The target is an AlpA family transcriptional regulator from Oxalobacteraceae.

Target sequence: MKEHVMTTTRKFLRLPAVIEATGWSRATVWRKVKAGILPAPIPIGPKSVAWDAAEIAQWQQRCIDASRSIT

Starting nanobody, numbered sequentially along the chain: EVQLVESGGGLVQPGGSLRLSCAASGVTSSLNAMGWFRQAPGKGREFVATHSGVLLDGRTNYADSVKGRFTISRDNAGNSVYLQMNSLRAEDTAVYYCLFSQLLPGRPFDFADYWGQGTQVTVSS

A model of the two together, with the target as the first chain:
């Protein structure tokens, strides 16, 4: 029986992947986190953060959908 | 065009309270966030608080230096943001700037930032 385990496994994105996913500079990514535009990262170690990939994907889809609907 | 009107600044004694308001007009997207930054003389602009609106399901975020003392909120329409500042300290003295960021048409990640002209908060005994 195939489980849905692989689709429920959380993936994390580091900063370079978020830069690629948005097309923003490093500085812009952090400005948009502070501005409440981009989801904040999750601490994954003492001096280490990452983004939940599913959360970033959902955010991207919201932005894509909204950009197509703005007239 | 987006216009921001800040109000509520003033002079207060340490331990006092102030409530800042910022009203946005010319809003064209529901995917927007509003927040507050501040700048003390001779220093850079520093994050204070943000309210994401519907973009991040109403999430708020605060600088560590203001947590527990400041509360950000938005009105029902989401075009005005408020900052309740309690237990004010001399270190809170700054010009407070409203930030409004909204999605522009045409590209999915093209957010524009708009800044108010600032309102002075002075905490002095």
């Amino acid at each position: 029986m195939k489980e849905h385990v692989m689709t429920t496994t959380r993936k994390f994105l580091r900063l370079p992947a978020v830069i690629e996913a948005t097309g923003w500079s490093r500085a812009t990514v952090w400005r948009k986190v502070k501005a409440g535009i981009l989801p904040a990262p999750i601490p994954i170690g003492p001096k280490s953060v990452a983004w939940d990939a599913a959360e970033i994907a959902q955010w991207q889809q919201r932005c894509i959908d909204a950009s197509r609907s703005i007239t | 065009e987006v216009q921001l009107v800040e109000s509520g600044g003033g002079l207060v004694q340490p331990g006092g309270s102030l409530r800042l308001s910022c009203a946005a007009s010319g809003v064209t997207s529901s995917l927007n966030a509003m927040g507050w930054f501040r700048q003390a003389p001779g220093k850079g602009r520093e994050f204070v608080a943000t309210h994401s609106g519907v973009l991040l399901d109403g999430r708020t975020n605060y600088a560590d230096s203001v947590k527990g003392r400041f509360t950000i909120s938005r009105d029902n329409a989401g075009n005005s943001v408020y900052l309740q500042m309690n237990s004010l300290r001399a270190e809170d003295t700054a010009v407070y700037y409203c930030l409004f960021s909204q999605l522009l048409p045409g590209r999915p990640f093209d957010f524009a930032d708009y800044w108010g002209q600032g309102t002075q908060v002075t905490v002095s005994s």

All structures and binding effects described here are computed predictions, and none has been measured.

The first variant is Leu55→Glu in the binder's CDR2. The leucine lies against target Ile37, and its backbone hydrogen-bonds to target Arg62. The prediction flags a possible no-op for affinity, so the starting design remains the running best. Glu55 only grazes Arg62, while binder Leu56 takes over the Ile37 contact, which may offset the loss.

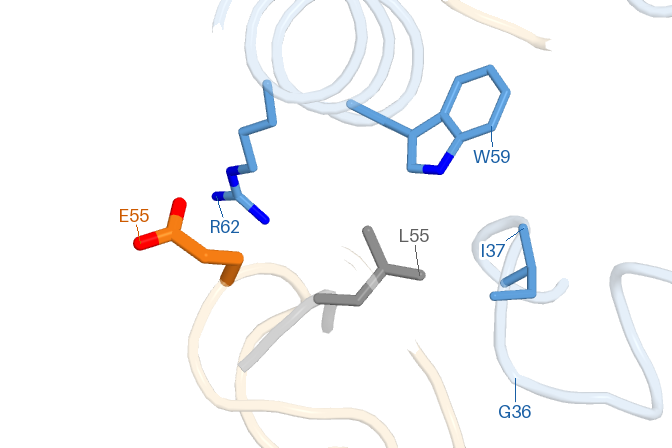
Leu55→Glu near target Ile37, Trp59 and Arg62, with the old side chain gray, the new one orange and target residues blue. Dashes in these pictures mark polar contacts in a single prediction; some don't hold up in repeat predictions, and the text doesn't count them.

Ser52→Asn and Arg59→Glu in CDR2 come with Phe109→Leu in CDR3. Ser52 touches target Gly36, Arg59 forms a salt bridge with target Glu55, and Phe109 nestles among target Thr22, Trp24, Trp59, Gln60 and Cys63. Predicted binding after these mutations is far weaker, and they are dropped. No reliable complex emerges. Charge repulsion at 59 and an underfilled aromatic site at 109 are both plausible causes.

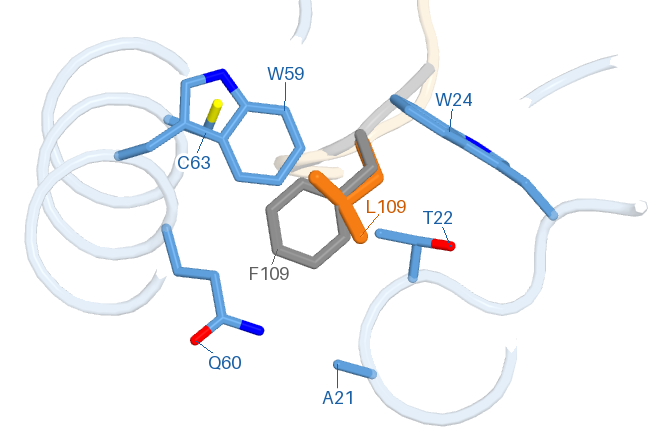
Phe109→Leu among target Thr22, Trp24, Trp59, Gln60 and Cys63.

Arg107→Gly removes a CDR3 side chain that only brushes target Ser67. The predicted affinity exceeds that of the running best, and the mutation is kept. Gly107 is just as peripheral, but binder Phe37 now reaches target Lys34 and binder Leu55 reaches target Trp59. Glycine's flexibility may let the binder settle better, though the local contacts do not explain the gain.

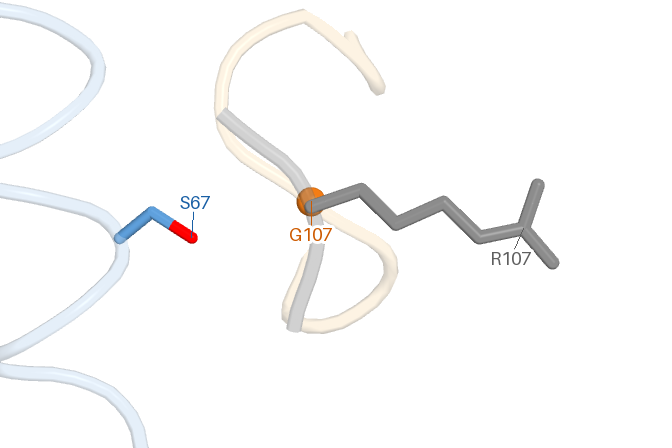
Arg107→Gly beside target Ser67.

Leu56→Ile alters a CDR2 residue resting on target Pro39. Our model estimates that binding is about unchanged, and the running best stands. Isoleucine keeps Pro39 and adds target Leu38, so either hydrophobic shape seems acceptable here.

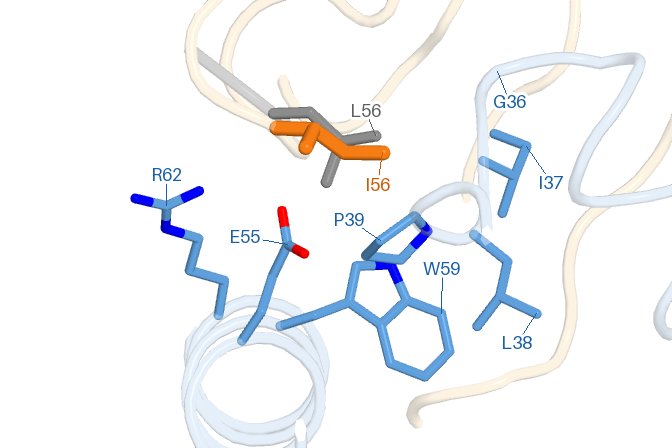
Leu56→Ile near target Ile37, Leu38 and Pro39.

Pro108→Thr replaces a CDR3 ring lying along target Cys63, Ile64 and Ser67. In this variant, the modelled interaction is weakened, so proline stays. Thr108 keeps Cys63 and Ile64 but loses Ser67, as does binder Leu103. Proline's rigidity probably helps hold the loop against this target helix.

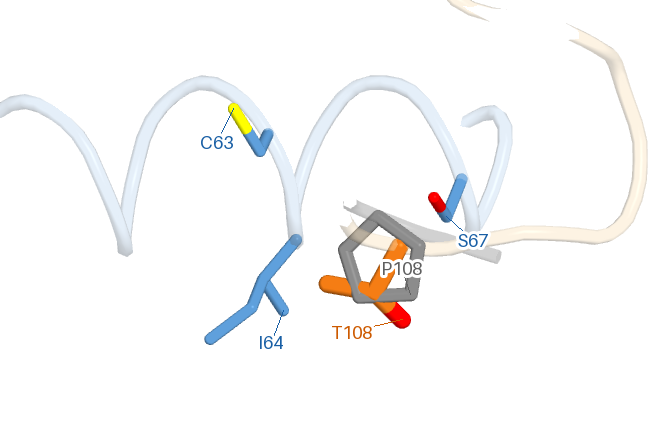
Pro108→Thr against target Cys63, Ile64 and Ser67.

Ala33→Gly in CDR1 is paired with Leu55→Glu. Ala33 contacts target Gly36 and Ile37, while Leu55 contacts target Ile37 and Trp59 and bonds through its backbone to target Arg62. The prediction flags a possible affinity gain, and the pair enters the running best. Gly33 only skims the target, Glu55 retains the backbone bond, and binder Ser52 gains a hydrogen bond to the backbone of target Gly36. A closer approach to that loop could explain the gain, but neither mutation is tested alone on this background.

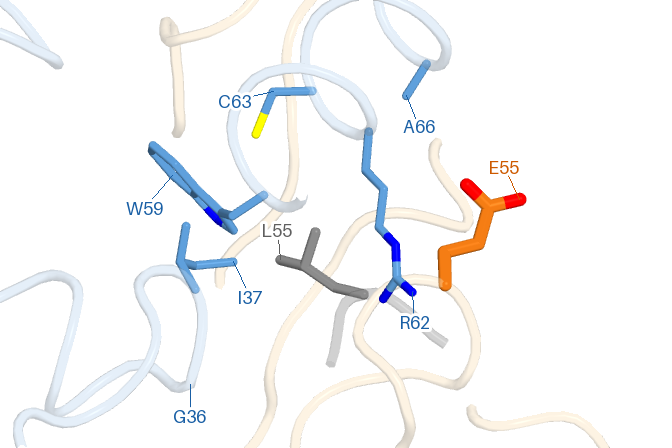
Leu55→Glu near target Ile37, Trp59 and Arg62.

Gly33→Val adds a branched side chain where the binder lightly touches target Ala35, Gly36 and Ile37. Computed binding after this mutation is much weaker, and it is discarded. Valine meets Ile37, but binder Thr50 and Ser52 both lose their hydrogen bonds to the Gly36 backbone. The extra bulk probably props the surfaces apart.

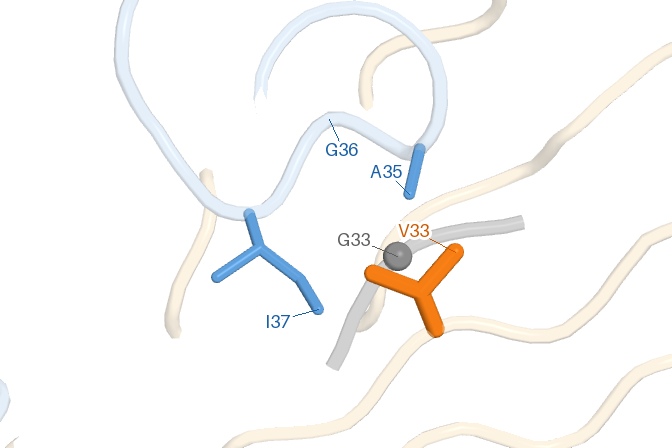
Gly33→Val facing target Ala35, Gly36 and Ile37.

Ser101→Asn enlarges a CDR3 residue that sits against target Ile37. The expected affinity trails that of the running best, so serine stays. Asn101 touches target Ala35 as well as Ile37, but gains no hydrogen bond to the target. Burying an amide against these nonpolar residues may cost more than the added contact returns.

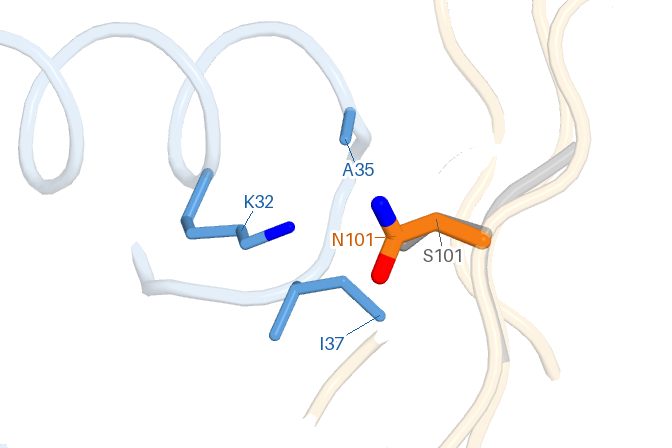
Ser101→Asn near target Lys32, Ala35 and Ile37.

Thr50→Leu and Leu56→Lys both fall in CDR2. Thr50 touches target Lys34 and hydrogen-bonds to the backbone of target Gly36, and Leu56 covers target Ile37. Our model estimates that the pair sharply diminishes binding, and neither is kept. The binder has no dependable placement. Leucine cannot make threonine's side-chain hydrogen bond, and lysine brings charge to a hydrophobic contact, so either could be responsible.

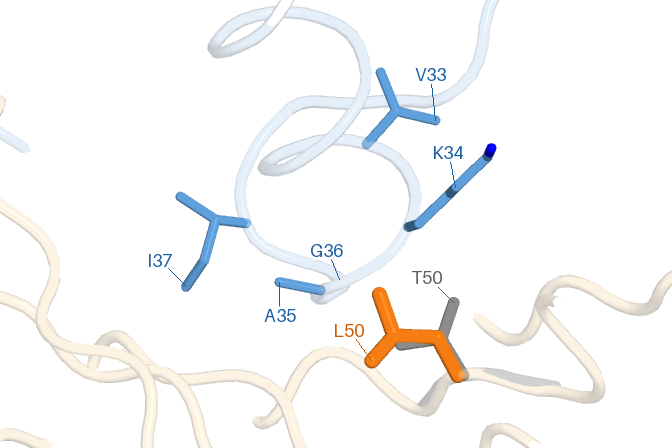
Thr50→Leu, laid onto the earlier design's pose, beside target Lys34, Ala35 and Gly36.

Gly33→Ile and Gly107→Asn replace glycines that graze, respectively, target Ala35 to Ile37 and target Ser67. In this variant, the predicted interaction is greatly weakened, and both glycines stay. The complex is too uncertain to yield contacts. Crowding at 33 would match the valine result, although Asn107 may contribute.

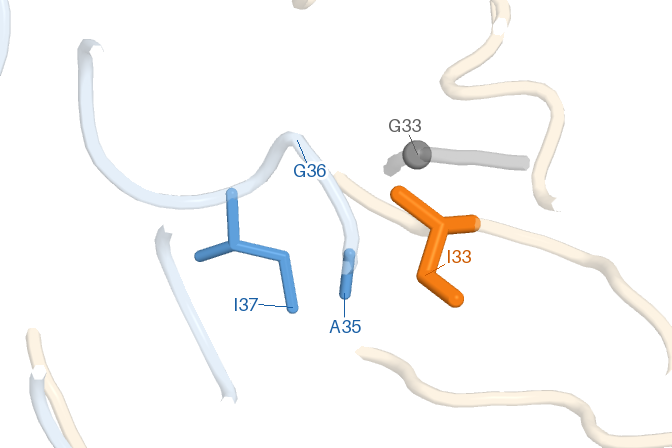
Gly33→Ile facing target Ala35, Gly36 and Ile37.

Leu99→Ile reshapes the CDR3 residue that contacts target Ala35. The prediction flags a possible large affinity loss, so leucine is retained. Ile99 makes no consistent contact, and binder Glu55 and Asp57 lose their hydrogen bond and salt bridge to target Arg62. Branching nearer the backbone may both miss Ala35 and shift the binder's seating.

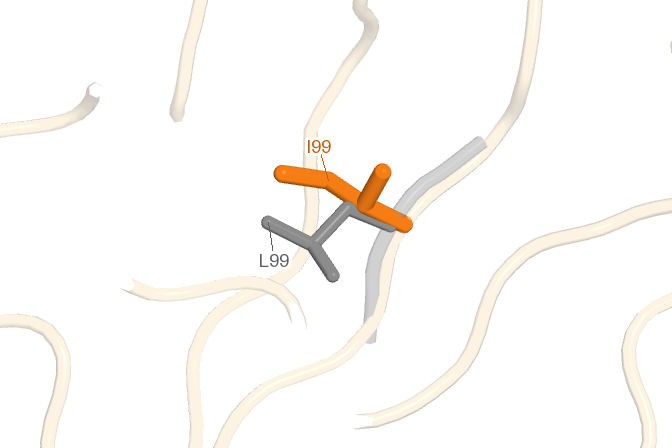
Leu99→Ile, with the old binder laid onto the new pose and no target residue close enough to draw.

Asn32→Pro changes a CDR1 residue in faint contact with target Gly36 and Ile37. Modelled binding after this mutation is far weaker, and it is set aside. Pro32 has no lasting hold on the target, binder Thr50 and Ser52 lose their bonds to Gly36, and binder Phe47 leaves target Lys34. Proline probably distorts the backbone next to the tight fit at 33.

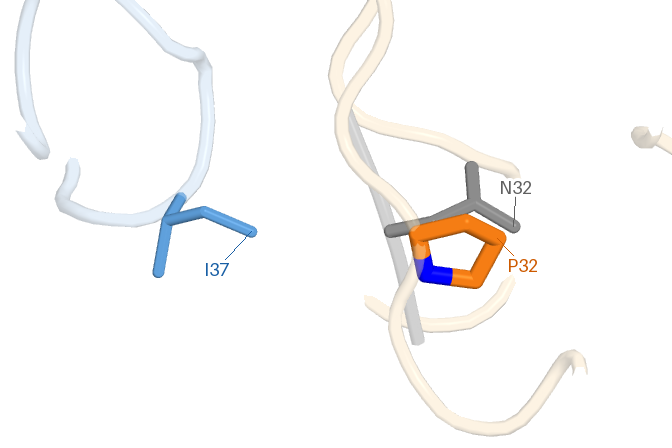
Asn32→Pro near target Ile37.

Thr50→His and Leu56→Gln revisit the CDR2 residues that contact target Lys34 and Gly36, and target Ile37, respectively. The predicted affinity falls below that of the running best, which stands. His50 hydrogen-bonds to the backbone of target Val33 and Lys34, and Gln56 to target Trp59 and the backbone of Gly36 and Ile37. However, binder Asp57 loses its salt bridge to target Arg62. The new bonds may not repay the cost of stripping water from these polar groups.

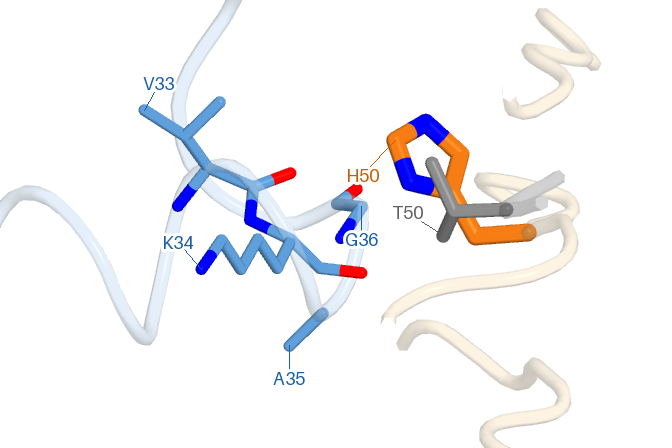
Thr50→His alongside target Val33, Lys34, Ala35 and Gly36.

Ser52→Leu and Glu55→Tyr in CDR2 accompany Pro105→Trp in CDR3. Ser52 bonds to the backbone of target Gly36, the Glu55 backbone bonds to target Arg62, and Pro105 rests on target Ile70. Our model estimates that binding is greatly diminished, and all three are dropped. No credible arrangement is found. Each adds bulk and Leu52 also removes a bonding hydroxyl, but their effects cannot be separated.

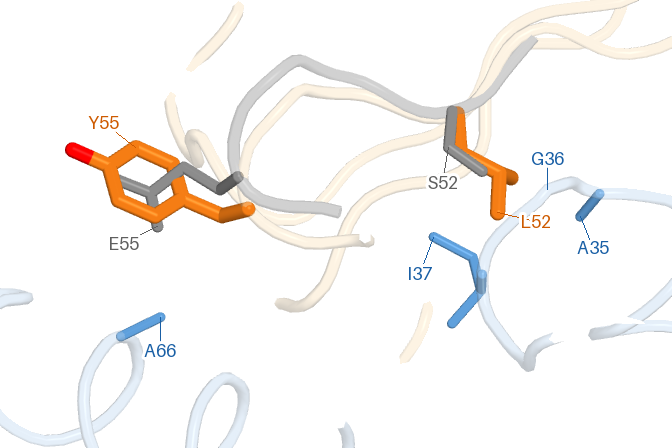
Ser52→Leu and Glu55→Tyr, laid onto the earlier design's pose, near target Gly36, Ile37 and Ala66.

Leu103→Phe and Phe111→Tyr both lie in CDR3. Leu103 spans target Ala66, Ser67 and Ile70, while Phe111 fits among target Trp24, Ile37 and Cys63. In this variant, the computed interaction is severely weakened, so neither is carried forward. Phe103 shifts to Cys63, and Tyr111 keeps Trp24 but trades Ile37 and Cys63 for target Lys32. The larger ring at 103, or a hydroxyl in the nonpolar site at 111, may displace the loop.

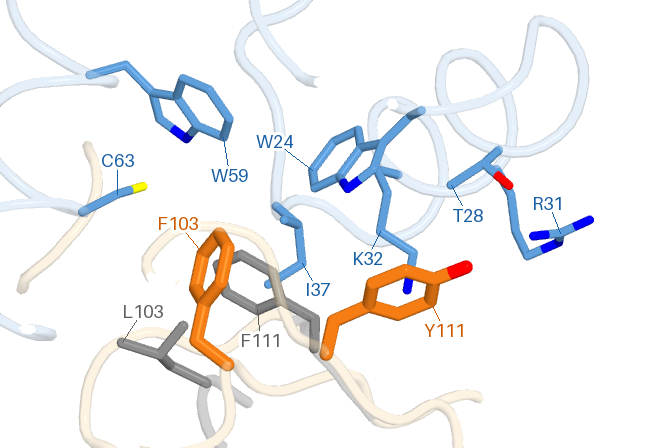
Leu103→Phe and Phe111→Tyr with target Trp24, Lys32, Ile37 and Cys63.

Phe109→Trp enlarges the CDR3 ring set among target Thr22, Trp24, Trp59, Gln60 and Cys63. The prediction flags a possible affinity loss, and phenylalanine stays. Tryptophan keeps the same neighbors and the backbone hydrogen bond to Trp24, but binder Glu55 loses its bond to target Arg62. The bigger ring may nudge the binder out of position without reaching anything new.

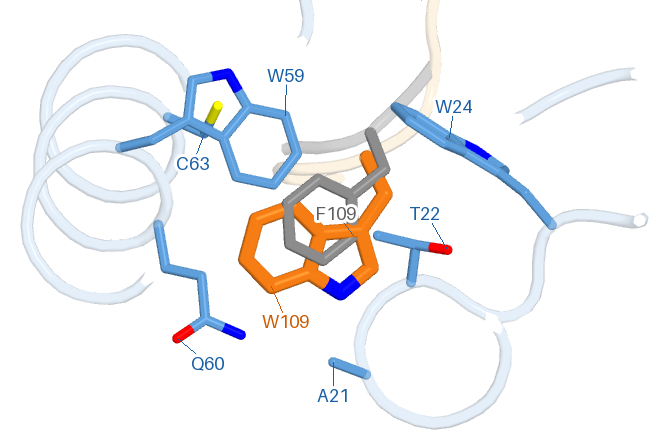
Phe109→Trp among target Thr22, Trp24, Trp59, Gln60 and Cys63.

Gly33→Ala, Leu56→Ile and Leu104→Ile span all three CDRs. Gly33 skims target Ala35 to Ile37, Leu56 lies on target Ile37, and Leu104 brushes target Ile70. Predicted binding after these mutations is stronger, and all are kept. Ala33 sits against target Gly36, Ile56 keeps Ile37 and adds a backbone hydrogen bond to target Arg62, and Ile104 remains marginal. Binder Thr50 loses its Gly36 bond, and binder Asp57 its salt bridge. A snugger fit at 33 and 56 is plausible, but no single mutation can be credited.

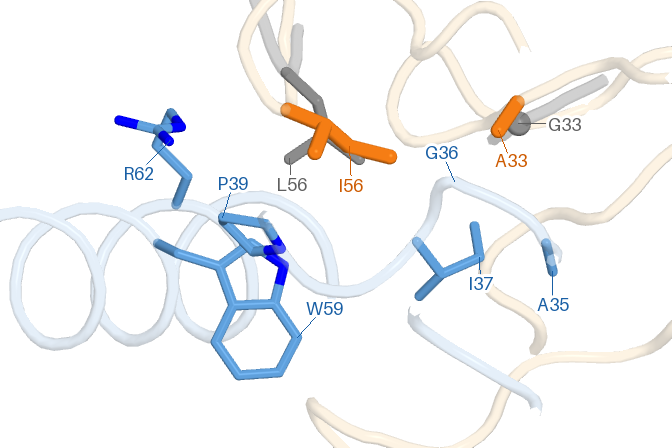
Gly33→Ala and Leu56→Ile near target Gly36, Ile37 and Arg62.

This variant is the best overall and is predicted to bind far better than the start. It carries Leu55→Glu, Leu56→Ile, Leu104→Ile and Arg107→Gly, with position 33 back at alanine.

Final sequence: EVQLVESGGGLVQPGGSLRLSCAASGVTSSLNAMGWFRQAPGKGREFVATHSGVEIDGRTNYADSVKGRFTISRDNAGNSVYLQMNSLRAEDTAVYYCLFSQLIPGGPFDFADYWGQGTQVTVSS

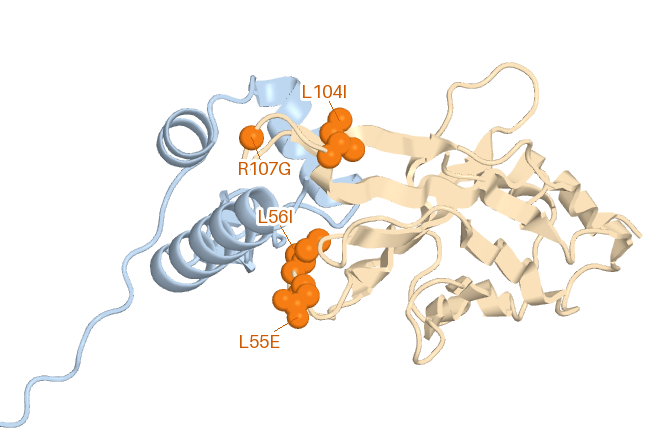
The final complex, with the target pale blue, the binder pale orange and side chains that differ from the start as orange spheres.

The predictions favor a hydrophobic CDR3 against this target. Binder Phe109 and Phe111 fill the surface around target Trp24 and Cys63, Pro108 and Leu103 follow the helix from target Cys63 toward Ile70, and Leu99 meets target Ala35. Even conservative replacements fare poorly at 99 and 109, whereas glycine improves on arginine at the peripheral position 107.

Against the target loop at Gly36 and Ile37, the predictions favor small binder residues: glycine or alanine at 33, serine at 101, and Thr50 and Ser52 to hydrogen-bond with the target backbone. Leucine or isoleucine suits 56, and the CDR2 backbone engages target Arg62. Binder Arg59 and Asp113 retain salt bridges to target Glu55 and Lys32. The changes to avoid are branched bulk at 33, proline at 32, loss of proline at 108, larger CDR3 rings, and polar swaps that add contacts at the expense of the existing fit.